# Minibinder variants against a NadR/Ttd14 AAA domain-containing protein

Target (NadR/Ttd14 AAA domain-containing protein, possibly a single domain of it): MLISFTGAQSTGKSTLLNECCNRNYFRKFHCVPEVTRKVSRERNVDINEAGDDITQLFILNEHLHNHYVKGDALLDRCILDGWVYTNYLYREGKVSSWVKDYAEALYTMLVKRLDIIFYTEPQDVPIEDDGQRSIDRKFRSDIIRDFEYEIDRGHFDCPVTSGPALIRLEGNVNTRMKTILDTVKKYDNSDR

Starting minibinder, 64 residues: MKYKKETKELLKKGNSKSTIMKVFKLHFDLVEDLLKDDDYAEEKEEIYKAMTKALKKALKELKK

The site is almost entirely helical. It combines nonpolar and aromatic target residues (Ile54, Leu57, Phe58, Leu64, Tyr68, Trp98, Tyr102, Met109) with polar and charged ones (Glu42, Arg43, Asn61, Asp101, Arg113). The binder meets it with three helices.

All structures and binding effects described here are computed, not measured. Each variant is made from the best design so far, called the reference, and compared with it. Changes are always in the binder.

## Leu11→Ala

Leu11, in helix 1, rests against target Val39, Arg43 and Phe58 and forms a backbone hydrogen bond with Arg43. The predicted call for Leu11→Ala is that binding is about flat, so the starting design remains the reference.

Alanine only grazes target Asp52, Ile54 and Phe58, and binder Lys8 leaves target Glu42. The leucine's contacts apparently contribute little in this design.

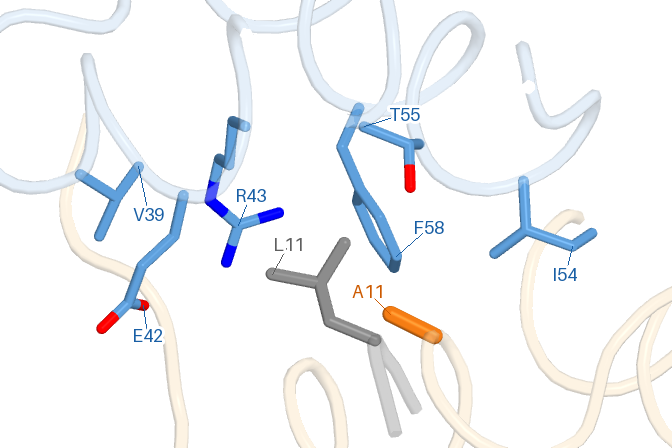
Leu11→Ala near target Val39, Arg43 and Phe58, with the old side chain gray, the new one orange and target residues blue. These views use one predicted model apiece and draw its polar contacts as dashes; the text follows the consensus of the predictions, so the two can differ.

## Ile47→Leu

Ile47, in helix 3, sits against target Leu64, Tyr68 and Met109. Ile47→Leu likely favors complex formation, and this variant becomes the reference.

Leucine keeps the same partners. Binder Phe24 gains target Tyr102 and binder His27 hydrogen-bonds to the backbone of target Leu57, while contacts near the binder's N-terminus are lost or shifted. Leucine branches farther from the backbone and suits helices better, which may let the binder settle more comfortably on this nonpolar patch.

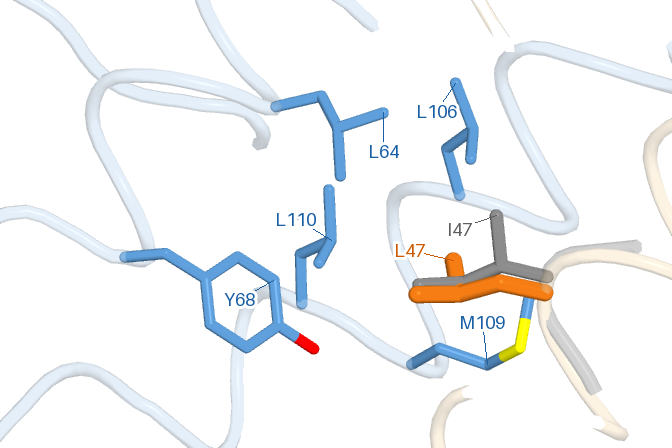
Ile47→Leu among target Leu64, Tyr68, Leu106, Met109 and Leu110.

## Lys4→Thr, Ile20→Val and Met51→Ile

Loop residue Lys4 brushes target Glu42, Ile20 in helix 2 skims target Ile54 and Trp98, and Met51 in helix 3 lies on target Tyr102. Against the reference, this trio likely wins on binding, and all three changes are carried forward.

Thr4 has no stable partner, Val20 now packs against target Trp98, and Ile51 keeps target Tyr102. Binder Met1 also engages target Lys38, Glu62 and His65. Compact branched side chains may fit the aromatic surface better, but no single change can be credited.

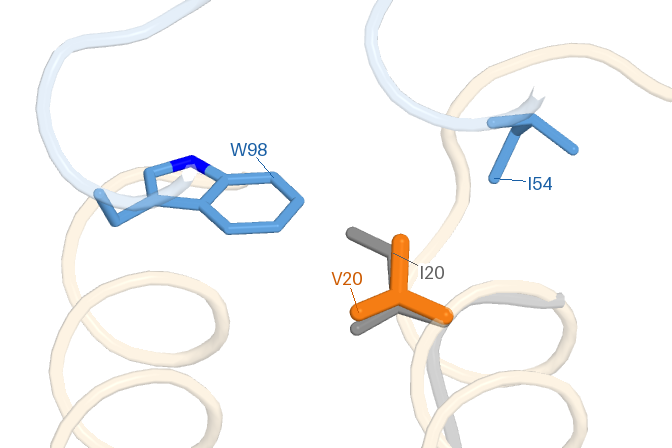
Ile20→Val beside target Ile54 and Trp98.

## Val20→Ile, Leu35→Arg and Glu43→Ile

Val20 touches target Trp98, and loop residue Leu35 touches target Tyr68. Glu43, in helix 3, packs against and hydrogen-bonds to that tyrosine and forms a salt bridge with target Arg113. The prediction for these changes is that binding is down, so they are dropped.

Ile20 makes only glancing contact, and Arg35 has no steady partner. Ile43 still touches target Tyr68 but can form neither polar link. A new salt bridge from binder Asp37 to target Lys70 seemingly fails to make up for these losses.

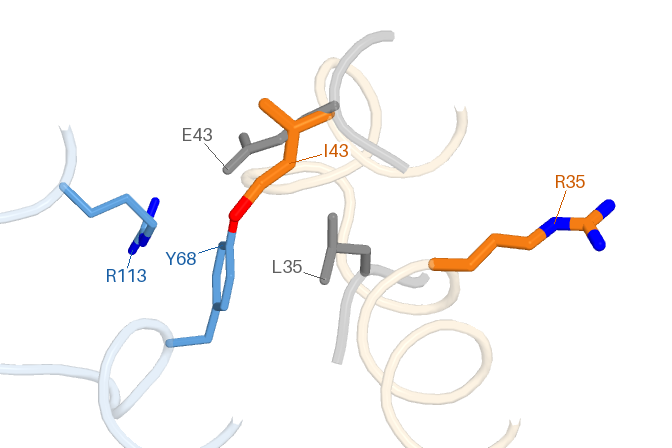
Glu43→Ile and Leu35→Arg near target Tyr68 and Arg113.

## Ala58→Phe

Ala58, late in helix 3, lies against target Trp98. Ala58→Phe likely disfavors complex formation and is not kept.

The new ring still touches the tryptophan, but distant contacts rearrange. Binder Tyr3 and Thr7 leave target Phe58, and the salt bridge from binder Lys8 to target Glu42 breaks, while binder Lys13 and Asn15 gain contacts. The extra bulk may tilt the binder.

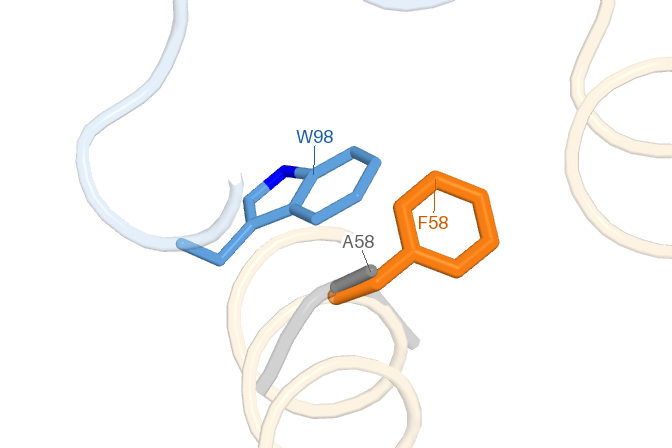
Ala58→Phe next to target Trp98.

## Asn15→Ile, Val23→Ile and Ala54→Leu

Loop residue Asn15 hydrogen-bonds to target Asp53. Val23, in helix 2, contacts target Ile54, Leu57 and Phe58, and Ala54 in helix 3 meets target Tyr102. Against the reference, the combination likely loses on binding by a wide margin and is discarded.

Ile15 touches target Asp53 and Ile54 without the hydrogen bond, Ile23 loses target Phe58, and Leu54 adds target Asp101. Binder Met1 also loses contacts. Crowding, or placing nonpolar groups against carboxylates, could be responsible.

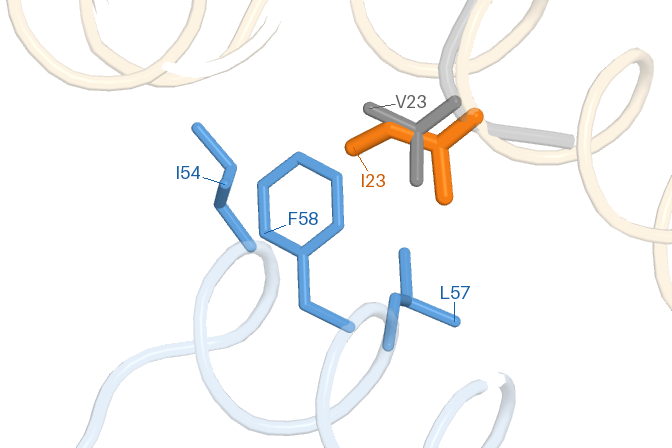
Val23→Ile facing target Ile54, Leu57 and Phe58.

## Tyr3→Phe, Leu11→Trp and Leu30→Val

Tyr3, in the N-terminal loop, contacts target Lys38, Glu42 and Phe58 and hydrogen-bonds to target Glu62. Leu11 lies against target Val39, Glu42, Arg43 and Phe58, and Leu30 in helix 2 covers target Asn61, Leu64 and His65. The computed call is that binding is down, and the reference stands.

Lacking the hydroxyl, Phe3 loses target Glu62, along with Lys38. Val30 no longer reaches target Asn61. Trp11 adds target Val45 and a hydrogen bond to target Thr55, but these gains apparently do not offset the losses.

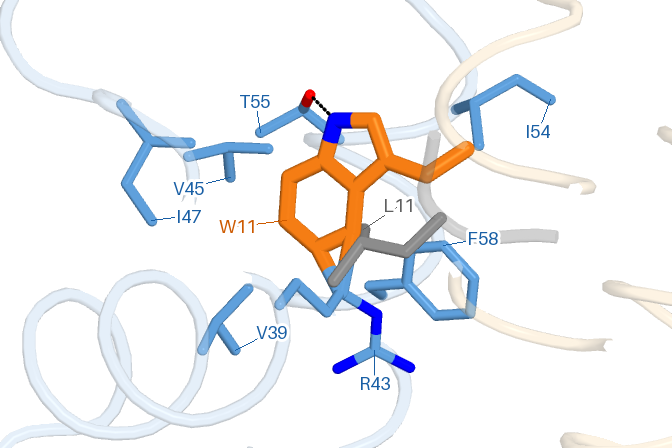
Leu11→Trp among target Val39, Arg43, Val45, Thr55 and Phe58.

## Val23→Gly, Tyr40→Asn and Glu43→Lys

Val23 sits on target Ile54, Leu57 and Phe58. In helix 3, Tyr40 and Glu43 both contact target Tyr68, and Glu43 pairs with target Arg113. Together these changes likely disfavor complex formation, and none is retained.

Gly23 hardly reaches the target, Asn40 has no lasting contact, and Lys43 puts a positive charge close to target Arg113. Lost packing, glycine's poor fit in a helix and charge repulsion are all plausible causes.

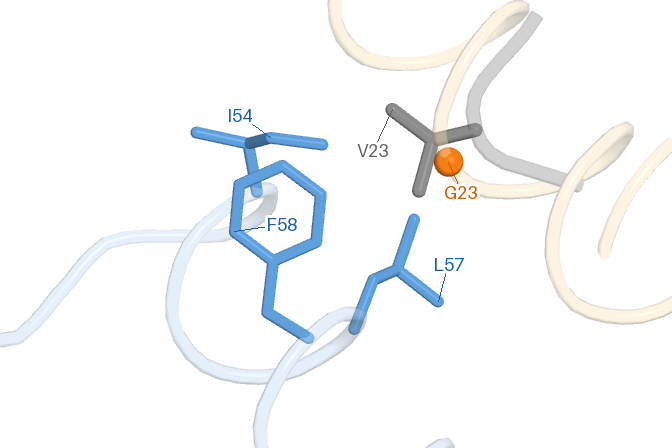
Val23→Gly opposite target Ile54, Leu57 and Phe58.

## Val23→Trp

Here Val23 changes alone, at its contact with target Ile54, Leu57 and Phe58. Against the reference, Val23→Trp likely loses on binding and is set aside.

Tryptophan keeps those partners, but binder Leu10, Leu11 and Thr19 lose target Phe58, Arg43 and Ile54, respectively. The large ring probably props its neighbors away from the surface.

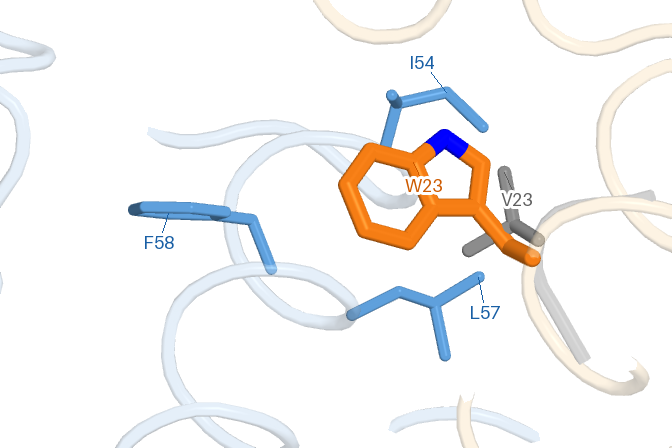
Val23→Trp against target Ile54, Leu57 and Phe58.

## Phe24→Met, His27→Thr and Lys57→Tyr

In helix 2, Phe24 spans target Leu57, Trp98 and Tyr102, while His27 touches target Leu60 and hydrogen-bonds to target Asn61, Tyr102 and the Leu57 backbone. Lys57, in helix 3, lies on target Trp98, hydrogen-bonds to target Ser97 and pairs with target Asp101. The predicted verdict is that binding is down, leaving the reference unchanged.

Met24 loses the tryptophan, the shorter Thr27 keeps only target Asn61, and Tyr57 merely skims target Trp98. Thinning both the aromatic packing and the polar network probably accounts for the drop.

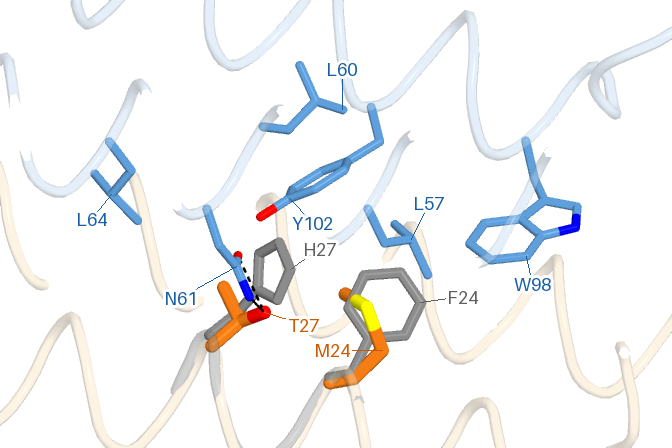
His27→Thr and Phe24→Met near target Leu57, Asn61, Trp98 and Tyr102.

## Lys13→Trp

Lys13, in the loop after helix 1, has only marginal contact with target Ile54. Lys13→Trp likely disfavors complex formation and is not adopted.

Tryptophan is just as peripheral. Binder Leu11 loses target Val39 and binder His27 loses its packing against target Leu57, but the contacts offer no clear explanation.

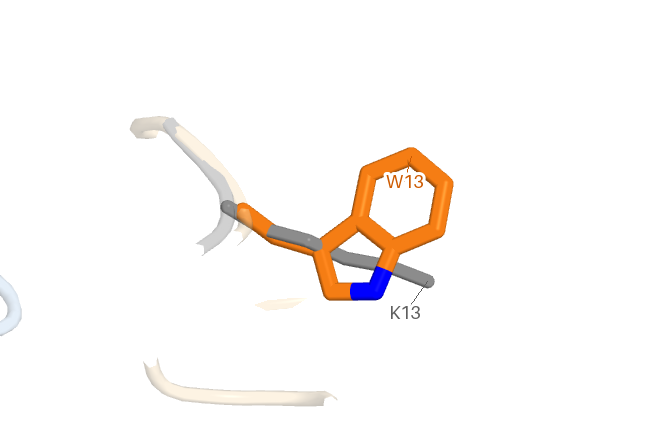
Lys13→Trp, with no target residue near enough to be drawn.

## Leu35→Tyr

Leu35, in the loop after helix 2, leans on target Tyr68. Against the reference, Leu35→Tyr likely ties on binding, so leucine stays.

Tyr35 keeps the packing and adds a hydrogen bond to target Tyr68. However, binder Tyr40 loses its contact with that ring and binder Glu43 loses its hydrogen bond to it. The change seems to trade one set of interactions for another.

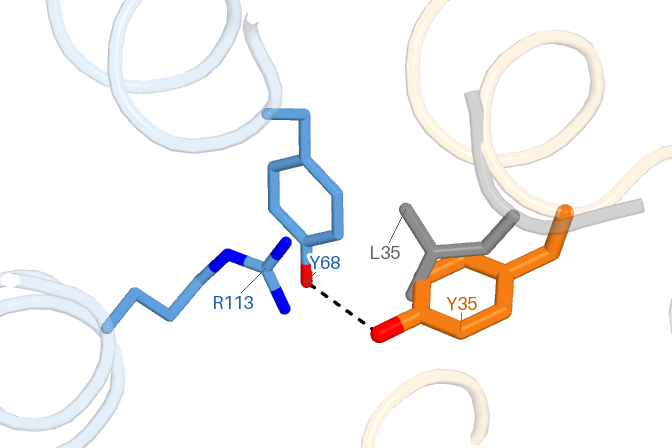
Leu35→Tyr near target Tyr68 and Arg113.

## Thr19→Ala, Val23→Ala and Phe28→Ala

All three positions are in helix 2. Thr19 touches target Ile54, Val23 contacts target Ile54, Leu57 and Phe58, and Phe28 has no regular target partner. The modelled result is that binding is down, and the alanines are not kept.

Ala19 holds its contact, Ala23 retains only target Leu57, and Ala28 stays off the target. Binder Lys8 and Leu11 also lose contacts. Underfilling position 23 is a reasonable explanation, though removing Phe28 could also affect the binder's own fold.

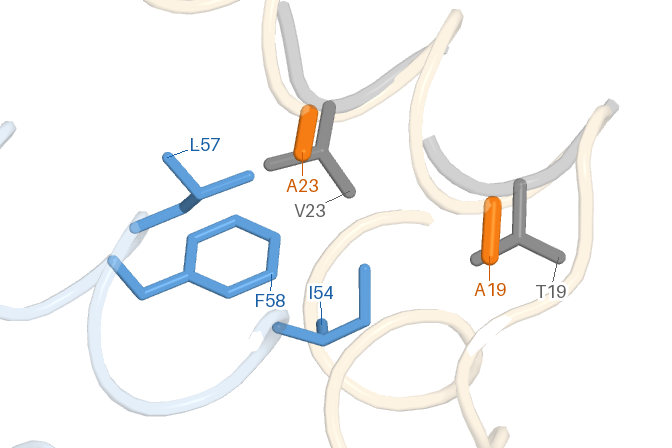
Val23→Ala and Thr19→Ala beside target Ile54, Leu57 and Phe58.

## Ala50→Leu

Ala50, in helix 3, touches target Tyr102. Ala50→Leu likely leaves complex formation about unaffected, and the reference keeps alanine.

Leucine contacts target Ala105 and Met109 instead, and binder Glu43 and Glu46 also reach that methionine. Binder Lys57 loses its hydrogen bond to target Ser97. There appears to be room for the larger side chain, but no net benefit.

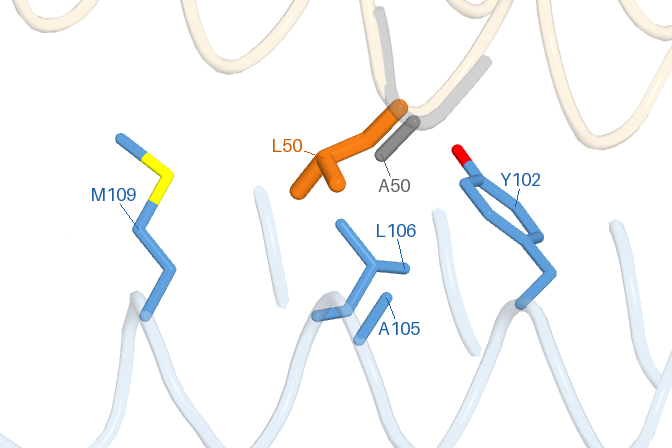
Ala50→Leu near target Tyr102, Ala105, Leu106 and Met109.

## Leu11→Ile, Val20→Leu and His27→Gln

Leu11 contacts target Val39, Glu42, Arg43 and Phe58, and Val20 touches target Trp98. His27 sits among target Leu57, Leu60, Asn61 and Tyr102. Against the reference, this set likely loses heavily on binding and is discarded.

Ile11 touches only target Ile54 and Phe58, while Leu20 keeps the tryptophan. Gln27 still hydrogen-bonds to target Asn61 and Tyr102 but loses target Leu60 and the Leu57 backbone bond. Binder Met1 and Tyr3 lose contacts too. Histidine's ring may matter beyond its polar groups, although this variant cannot isolate that effect.

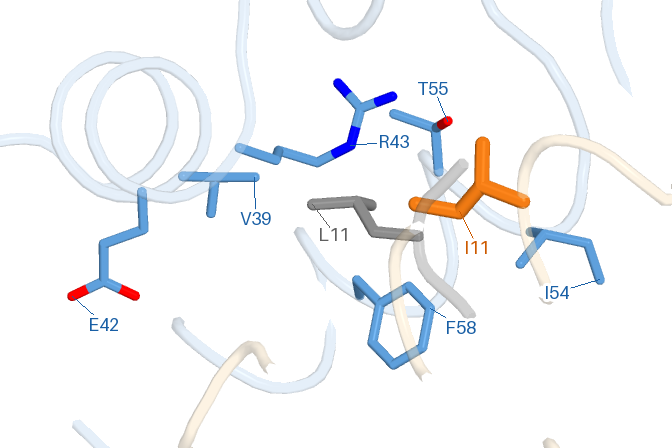
Leu11→Ile near target Val39, Glu42, Arg43, Ile54 and Phe58.

## Leu10→Met, Phe24→Val and Glu43→Trp

Leu10, in helix 1, rests on target Phe58. Phe24 contacts target Leu57, Trp98 and Tyr102, and Glu43 links target Tyr68 and Arg113. The predicted call is that binding is sharply down, so the reference stands.

The binder's placement is too uncertain to assign new contacts. Shrinking a central aromatic residue while removing a salt-bridging charge could plausibly undermine the interface.

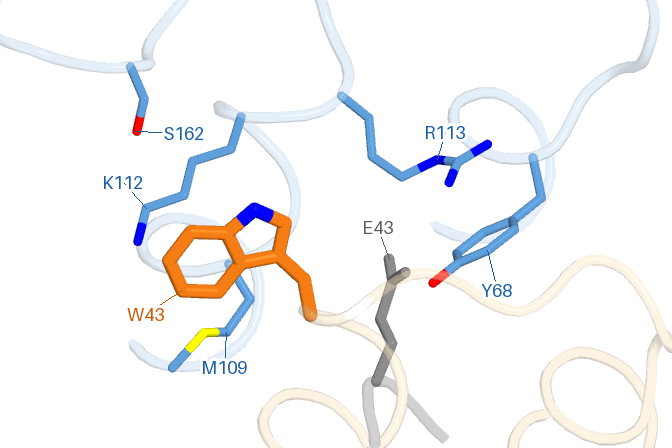
Glu43→Trp with target Tyr68, Met109, Lys112 and Arg113.

## Leu11→Ile, Val23→Asn and Leu30→Ala

Leu11 and Val23 both touch target Phe58, with Leu11 extending to target Val39, Glu42 and Arg43, and Val23 to target Ile54 and Leu57. Leu30 covers target Asn61, Leu64 and His65. These changes likely disfavor complex formation and are not carried forward.

Ile11 has no consistent contact, Asn23 loses target Ile54, and Ala30 keeps only target Leu64. Binder Met1 also loses contacts. A polar amide on a nonpolar patch and thinner packing elsewhere may both contribute.

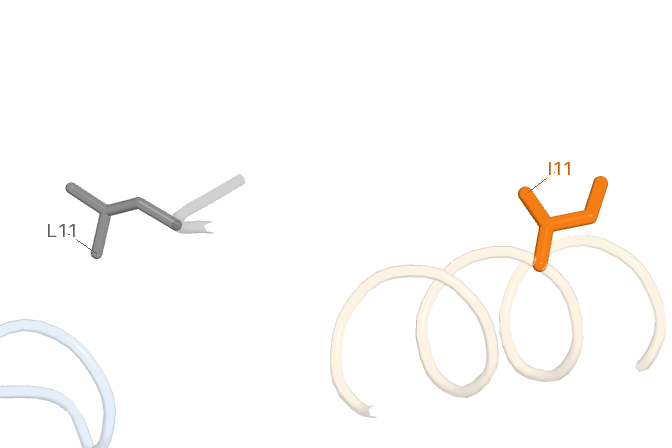
Leu11→Ile with the old binder overlaid on the new pose and no target residue close enough to be drawn.

## The resulting design

The best design overall carries Lys4→Thr, Ile20→Val, Ile47→Leu and Met51→Ile. It is predicted to bind better than the starting design, with a confidently modelled interface.

Its sequence: MKYTKETKELLKKGNSKSTVMKVFKLHFDLVEDLLKDDDYAEEKEELYKAITKALKKALKELKK

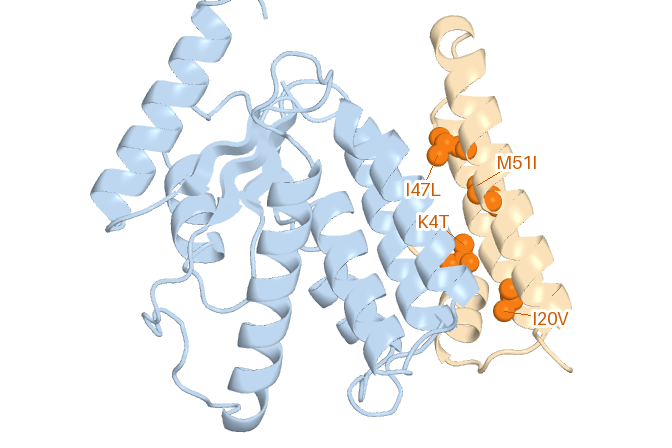
The whole final complex, with the target pale blue, the binder pale orange and side chains that differ from the start as orange spheres.

## What this target wants from a binder

The predictions favor closely fitted nonpolar side chains on helices 2 and 3. Leucine at binder position 47, against target Leu64, Tyr68 and Met109, is the only gain traced to a single change. Val20 and Ile51, against target Trp98 and Tyr102, are favored as part of a set with Thr4. Position 23 appears to need valine's size and nonpolar character for target Ile54, Leu57 and Phe58. Every variant replacing it fares worse, though only tryptophan is tested alone.

The predictions also favor keeping the binder's aromatic Phe24, its Leu30 and its polar links. These are His27 to target Leu57, Asn61 and Tyr102, Glu43 to target Arg113, Lys57 to target Asp101, Tyr3 to target Glu62, and Asn15 to target Asp53. Support for each comes from combined changes, so their individual weights are uncertain.

Some positions look tolerant: Ala11 (in the starting design), Tyr35 and Leu50 each leave predicted binding about level. The predictions argue against large aromatics at binder positions 13, 23 and 58 and, less directly, against a positive charge beside target Arg113. Extra contacts are not expected to help when they displace ones the binder already makes.